# Fitting a nanobody to the Big-1 domain of YeeJ

A glutamate sits at the end of a strand in the Big-1 domain of YeeJ, an inverse autotransporter adhesin from Escherichia coli O157:H7, just where the chain turns into a glycine-containing loop. Our starting nanobody meets its negative charge with both a lysine and an arginine.

Target sequence: VASFIADPSTIAATNSDLSTLKATVEDGSGNLIEGLTVYFALKSGSATLTSLTAVTDQNGIATTSVRGAITGSVTVSAVTTAGGMQTVDITLV

Starting nanobody: QLQLVESGGGLVQAGGSMRLSCAASRNIIRYLMGWHRQAPGKQRELVAKILEDRPNYADSVKGRFTISRDNTKNTVYLQMNSLKVEDTAVYYCAAFDLFTYETYWGQGTQVTVSS

Predicted structure:
């Protein structure tokens, strides 16, 4: 995973407000990789992921979302079967 | 809408150095940023791109050009060293939005390398 980004990175702790998570996957030469499964996991904090997996699209991007009911910091990881874990932080307020 | 404004172009002698800047009107964190160039009579070509802190370069500029970004200033840079006459082109800043898949372009800045 070459990039893992959340937008918005701050959401309300209403268990309904969503942050969209985008994982972008490149090979060692910077070519975007379509059709690769990305696995998402909660590394810390309390939150719910909309899906735990997604397959990269034609732009090498796999998408999920996250919500939560408890204020604080949440860390989500993204990894492929080829490795290359990345993390992103979401703030619940 | 994201606006991109390039600066820093001009005339330079072969073997010299030049630094281009691209100022964005908004935060650039969610964008794949890049520099492209178009020489007279040629198609626009990718020169360098940067995904977060991960740069990639066209073979023709590897080792001579360096792309970097400063997210606190919403600015992307292209440091061009060991310039050659064949580097003469209009250089364009580009931003690919990872969330909407839209691409935004700057107006371009002329770089002219004289022998």
């Amino acid at each position: 995973v070459a990039s893992f980004i959340a937008d918005p990175s701050t959401i309300a702790a209403t268990n309904s407000d969503l942050s969209t998570l985008k994982a972008t996957v490149e090979d060692g030469s910077g070519n975007l990789i379509e059709g690769l499964t990305v696995y998402f996991a909660l590394k810390s904090g309390s939150a719910t992921l909309t899906s735990l997996t997604a397959v990269t699209d034609q732009n090498g991007i796999a998408t999920t979302s996250v919500r939560g009911a408890i204020t604080g910091s949440v860390t989500v990881s993204a990894v492929t079967t080829a490795g290359g874990m990345q993390t992103v932080d979401i703030t619940l307020v | 809408q994201l606006q991109l404004v390039e600066s820093g172009g001009g005339l330079v002698q072969a073997g010299g150095s030049m630094r281009l800047s691209c100022a964005a009107s908004r935060n650039i964190i969610r964008y794949l940023m890049g520099w492209h160039r178009q020489a007279p009579g040629k198609q626009r070509e990718l020169v360098a791109k940067i995904l977060e802190d991960r740069p990639n370069y066209a073979d023709s500029v590897k080792g001579r050009f360096t792309i970097s970004r400063d997210n606190t200033k919403n600015t992307v840079y292209l440091q061009m060293n060991s310039l050659k006459v064949e580097d003469t082109a209009v250089y364009y800043c580009a931003a690919f939005d990872l969330f909407t898949y839209e691409t935004y372009w700057g107006q371009g800045t002329q770089v002219t390398v004289s022998s």

The structures and binding effects described here may be plausible, but all are computed and none is measured. Residues are numbered sequentially along each chain, without an antibody numbering scheme.

That glutamate is the target's E26, and its partners are K49 and R54 in the binder's CDR2 loop. From CDR1, R30 forms a salt bridge with target D7. From CDR3, F99 lies across target I5, D7, T20 and K22, while Y101 meets target D57 and I61. Each candidate is made from the parent, meaning the best design so far.

## 1. N56H

The binder with N56H is predicted to be a hit comparable to the parent. In CDR2, N56 only grazes target E26, S29 and G30. Histidine rests against S29 and hydrogen-bonds to its backbone, but the closer contact brings no clear benefit, and the parent stays.

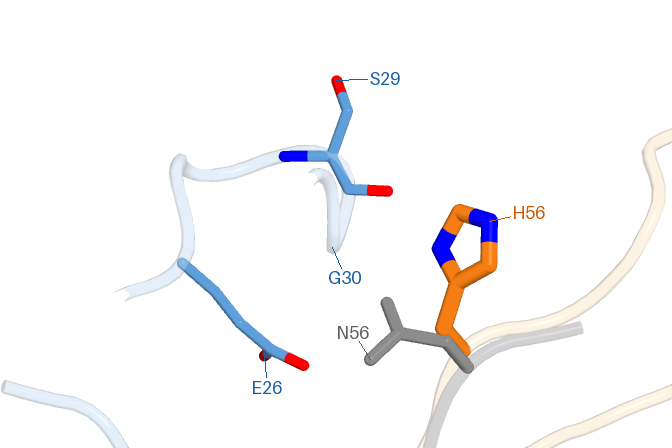
N56H, with the old side chain in gray, the new one in orange, and target E26, S29 and G30 in blue. Throughout, dashed lines are the polar contacts of just the one model drawn; the discussion ignores those that don't recur across predictions.

## 2. I29F and E52S

One would expect the variant with I29F and E52S to bind far more tightly than the parent. In CDR1, I29 hardly reaches target I5, whereas phenylalanine lies against both I5 and D7. In CDR2, E52 packs against target S3 and I5 and hydrogen-bonds to S3 and the F4 backbone. Serine keeps only a light touch on S3.

The ring may cover the strand better, and removing a negative charge may suit this acidic target, but the two effects cannot be separated. Both substitutions carry forward.

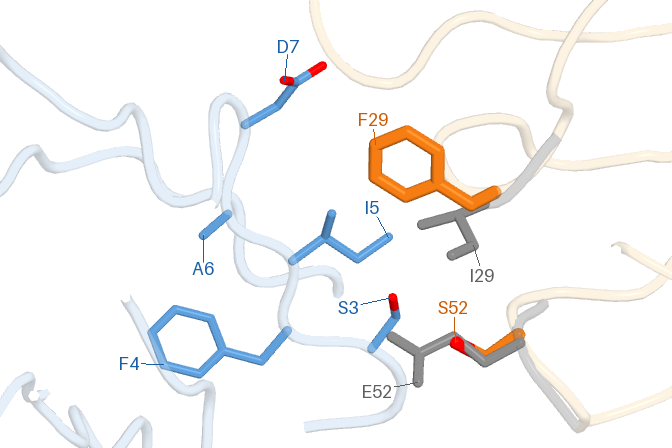
E52S and I29F beside the target stretch from S3 to D7.

## 3. S52Q and Y101S

Carrying S52Q and Y101S, the binder is expected to attach less firmly. Position 52 changes little, with glutamine skimming target S3 and I5. Serine at 101, however, gives up tyrosine's hydrogen bond to target D57 and its packing against D57 and I61, leaving a faint contact with N59. That loss seems the likelier cause, and neither substitution is kept.

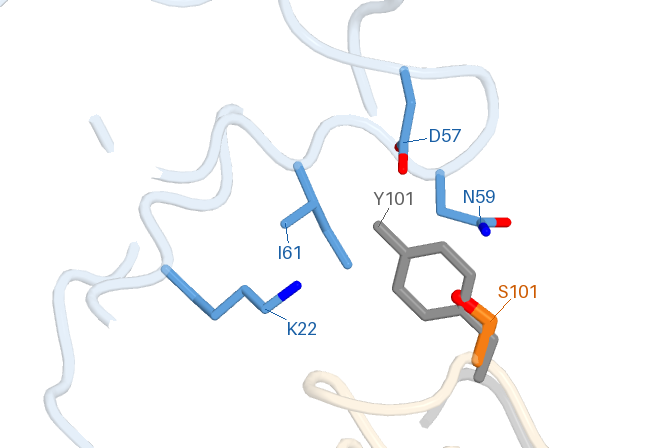
Y101S with target K22, D57, N59 and I61.

## 4. N56H and Y101S

With the parent as the baseline, N56H plus Y101S lowers predicted affinity. In this parent, N56 hydrogen-bonds to the backbone of target S29. Histidine keeps that bond, adds others to target E26 and the G30 backbone, and nestles against the loop. Meanwhile, serine at 101 again lets go of target D57 and I61. The richer contacts in CDR2 apparently cannot make up for the missing tyrosine, and the parent stands.

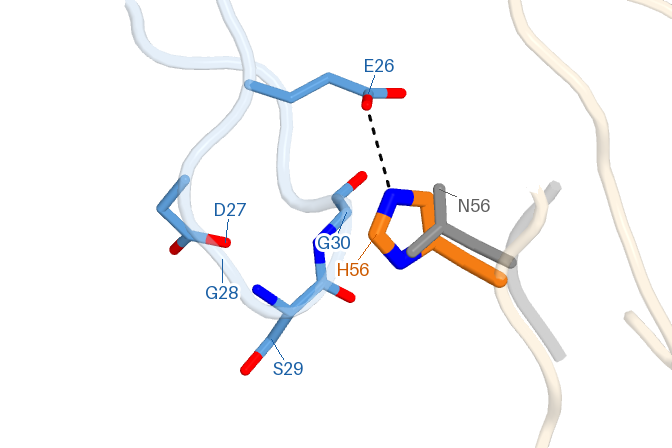
N56H beside target residues E26 to G30.

## 5. Y101S and E102D

Swapped into the parent, Y101S and E102D impair modelled binding. Neither glutamate nor aspartate at CDR3 position 102 holds a lasting contact with the target. The tyrosine's contacts with target D57 and I61 disappear, as does the bond from binder N56 to the target S29 backbone. The pair is dropped. Y101S has now fared poorly with three different partners, which points to it as the common cause.

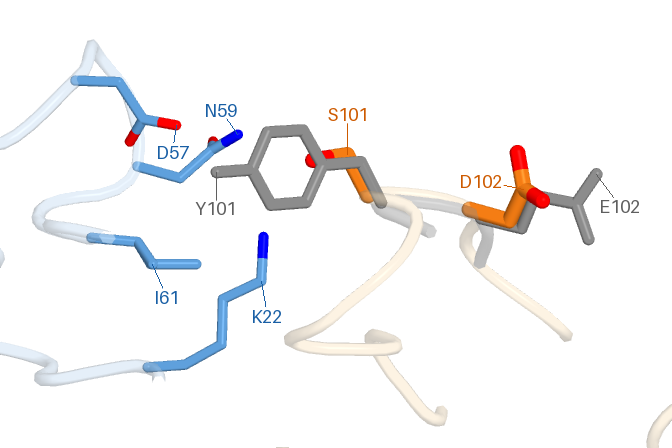
Y101S and E102D, shown with target K22, D57, N59 and I61.

## 6. F29W and Y101W

The variant with F29W and Y101W is predicted to be a far worse binder than the parent. Beforehand, F29 covers target I5 and D7, and Y101 engages target D57 and I61. With both tryptophans, the binder cannot be placed reliably, so there are no new contacts to interpret. One or both larger rings may fit badly, though that is a guess. Neither is kept.

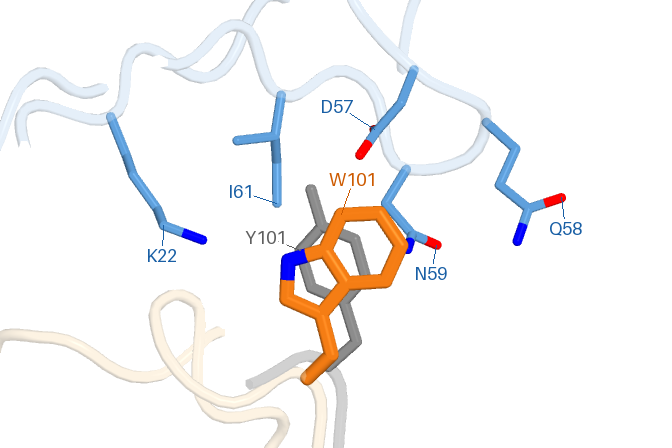
Y101W with target K22, D57, Q58, N59 and I61.

## 7. L32Y

With L32Y, the binder comes out as a stronger predicted hit than the parent. This CDR1 leucine has no stable contact with the target. Tyrosine reaches target E26, packing against it and forming a hydrogen bond. Binder K49 trades its salt bridge with E26 for packing against target G30.

A ring tipped with a hydroxyl seems well matched to glutamate, offering both a surface to lean on and a donor for the carboxylate. L32Y joins the parent.

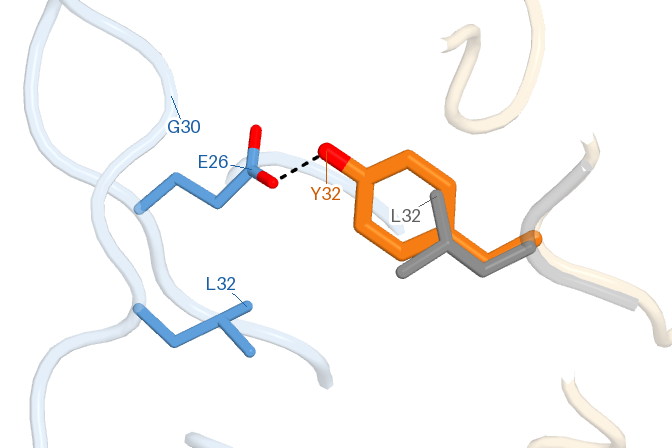
The binder's L32Y with target E26, G30 and the target's own L32.

## 8. Y32R and N56H

One would expect Y32R with N56H to bind more weakly than the parent. Arginine loses the tyrosine's hold on target E26 and merely brushes target L32 and N59. At 56, where asparagine rests on target G30, histidine adds packing against S29 and hydrogen bonds to E26 and the S29 backbone. Losing the tyrosine probably outweighs those additions, and the parent is unchanged.

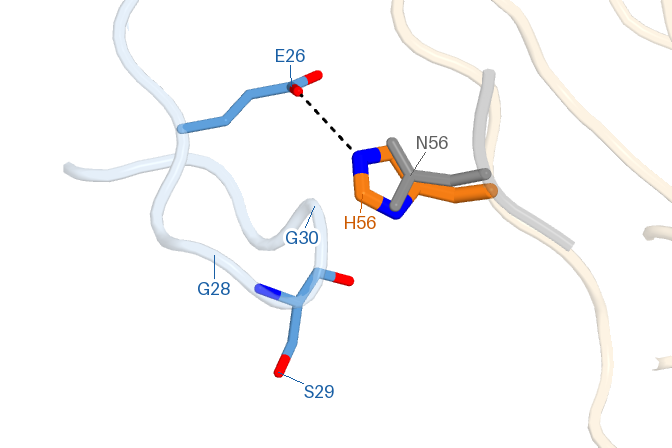
N56H with target E26, G28, S29 and G30.

## 9. Y32R and F99I

Carrying Y32R and F99I, the binder is predicted to attach far less firmly. This time arginine forms a salt bridge with target E26, as does binder K49. Isoleucine at 99 still meets target I5, D7 and K22 but loses T20. Elsewhere, binder S52, N56 and F96 lose contacts with target S3, G30 and N59, respectively.

Salt bridges appear to be poor compensation for the two aromatic rings, although the blame cannot be divided between the substitutions. Both are discarded.

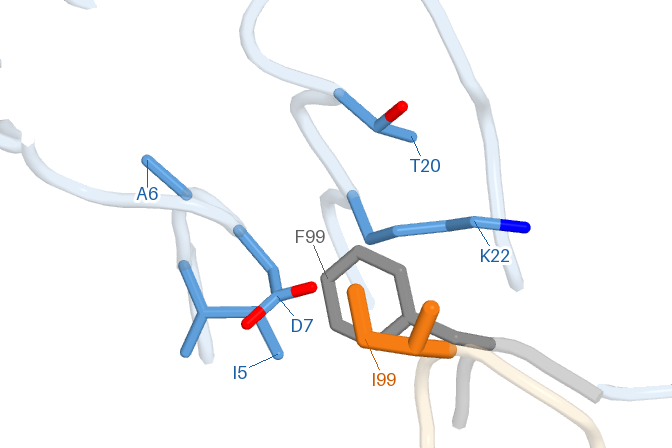
F99I with target I5, A6, D7, T20 and K22.

## 10. Y32R

Relative to the parent, Y32R alone lowers computed affinity. The hydrogen bond and packing with target E26 give way to a glancing contact with target L32. Binder K49 regains its salt bridge to E26, evidently without making up the difference.

Arginine is a tempting partner for glutamate, but this isolated substitution suggests that tyrosine's shape matters more here than opposite charge. Y32 stays.

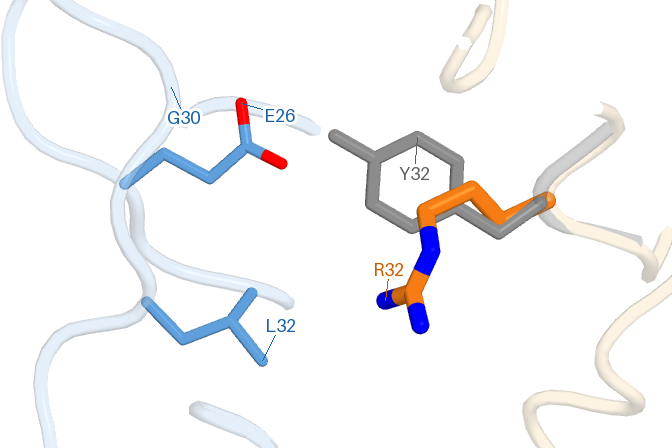
The binder's Y32R with target E26, G30 and L32.

## 11. S52Q and F96N

Introduced into the parent, S52Q and F96N impair predicted binding. In this parent S52 hydrogen-bonds to target S3, while glutamine only skims S3 and I5. In CDR3, F96 leans on target N59, and the smaller asparagine finds no lasting partner. Binder Y101 also stops packing against target D57, hinting that F96 helps support it. Either substitution could contribute, and neither carries forward.

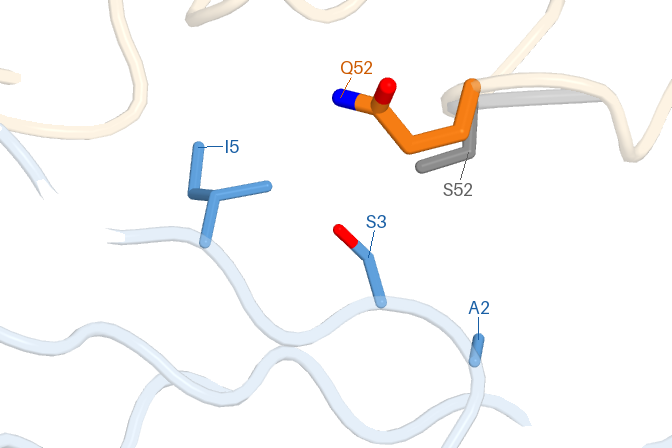
S52Q with target A2, S3 and I5.

## 12. L98W and Y101N

The candidate with L98W and Y101N is modelled as a far worse binder than the parent. Both original CDR3 residues rest on target I61, and Y101 also engages target D57 and N59. No trustworthy arrangement of the new complex emerges, so contacts cannot explain the result. Crowding at 98 and loss of the ring at 101 are both plausible. The parent stays.

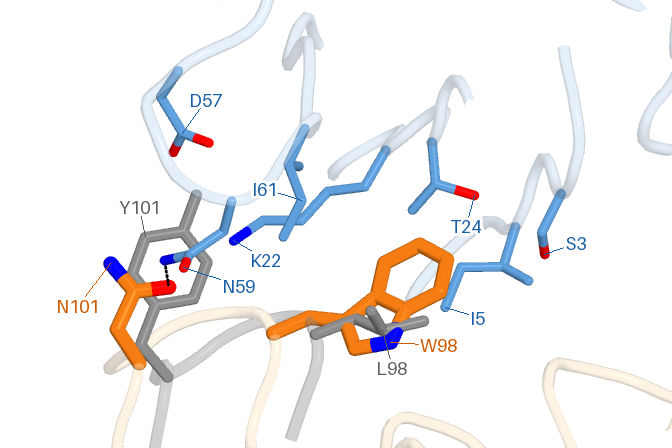
L98W and Y101N with target residues including K22, T24, D57, N59 and I61.

## 13. S52Q and N56H

The binder with S52Q and N56H is a slightly stronger predicted hit than the parent. Glutamine again gives up serine's hydrogen bond to target S3. Where N56 rests only on target G30, histidine lies against E26, S29 and G30, and hydrogen-bonds to E26 and the G30 backbone. Binder Y32 and L51 stop packing against E26.

This exchange of contacts may explain why the gain is small. Histidine looks like the contributor, but it made no clear difference alone in the starting design, so the credit is uncertain. Both substitutions carry forward.

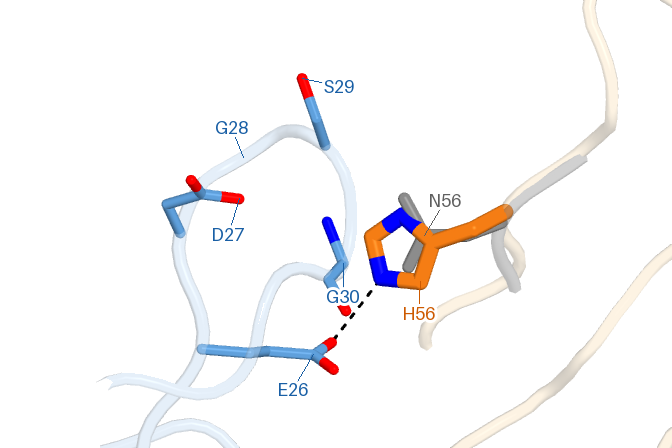
N56H alongside target E26, D27, G28, S29 and G30.

## 14. Y32R and H56T

One would expect the variant with Y32R and H56T to bind more weakly than its parent. Both original side chains hydrogen-bond to target E26, and neither replacement does. Arginine grazes target T24, E26, L32 and N59, while the short threonine scarcely reaches E26, S29 and G30. The returning salt bridge from binder K49 to E26 again seems insufficient, and the pair is dropped.

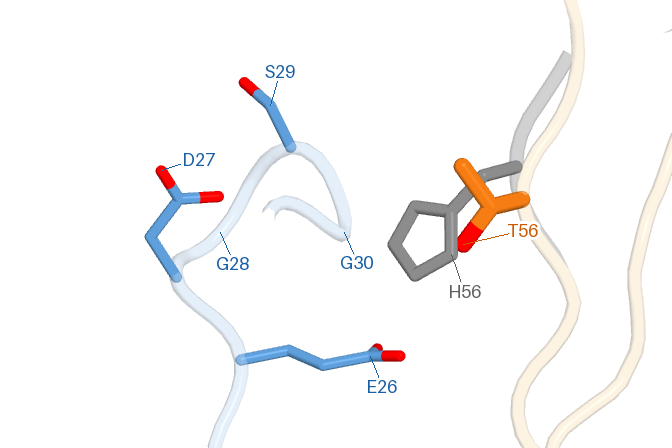
H56T beside target residues E26 to G30.

## 15. R30Y and Y101V

Carrying R30Y and Y101V, the binder is expected to attach far less firmly. In CDR1, tyrosine replaces the salt bridge to target D7 with packing against I5 and D7 and a hydrogen bond to the A6 backbone. Valine at 101 loses target D57 and I61 and keeps only a trace of contact with N59. Binder L98 also leaves target I61 for I5 and K22.

The disruption around I61 echoes earlier replacements of Y101, though the lost salt bridge may matter too. Neither substitution is kept.

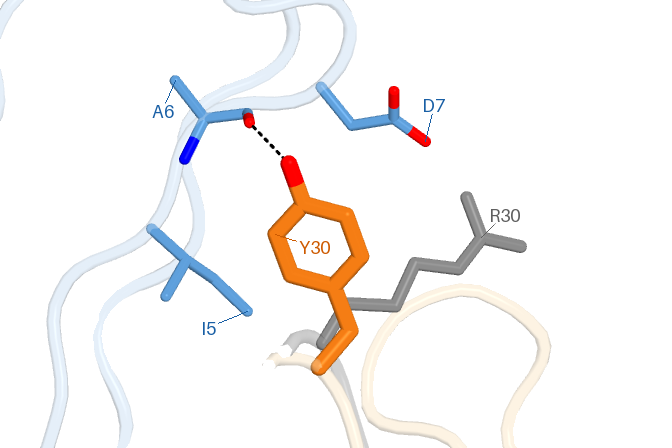
R30Y with target I5, A6 and D7.

## What this target wants

The best design overall is candidate 13: QLQLVESGGGLVQAGGSMRLSCAASRNIFRYYMGWHRQAPGKQRELVAKILQDRPHYADSVKGRFTISRDNTKNTVYLQMNSLKVEDTAVYYCAAFDLFTYETYWGQGTQVTVSS

It carries I29F, L32Y, E52Q (by way of serine) and N56H. Its interface is modelled with confidence, and it is predicted to bind far better than the start.

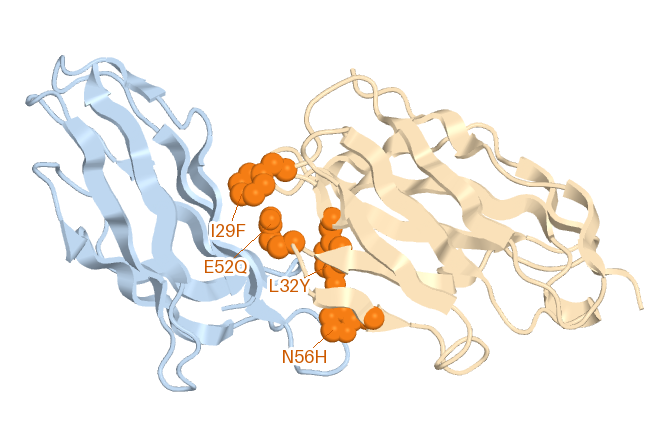
The final complex, with the target in pale blue, the binder in pale orange, and the side chains from I29F, L32Y, E52Q and N56H as orange spheres.

Around target E26, the predictions favor rings that can hydrogen-bond: tyrosine at binder position 32 and, less certainly, histidine at 56. Binder R54 supplies the salt bridge, K49 holds target G30, and L51 covers target A2, S3 and T24.

Along target I5 and D7, the favored design has phenylalanines at binder positions 29 and 99, with R30 pairing with the aspartate. Position 52 accommodates a neutral serine or glutamine, depending on context. At target D57, N59 and I61, the predictions favor keeping binder F96, L98 and especially Y101. Every candidate lacking that tyrosine fares worse, although each also carries another substitution.

The predictions argue against arginine at 32, against shrinking the CDR3 aromatics, and against the tryptophan combinations tried at 29, 98 and 101. Overall, they favor well-fitted aromatic side chains, whose loss is not repaid here by extra salt bridges or hydrogen bonds.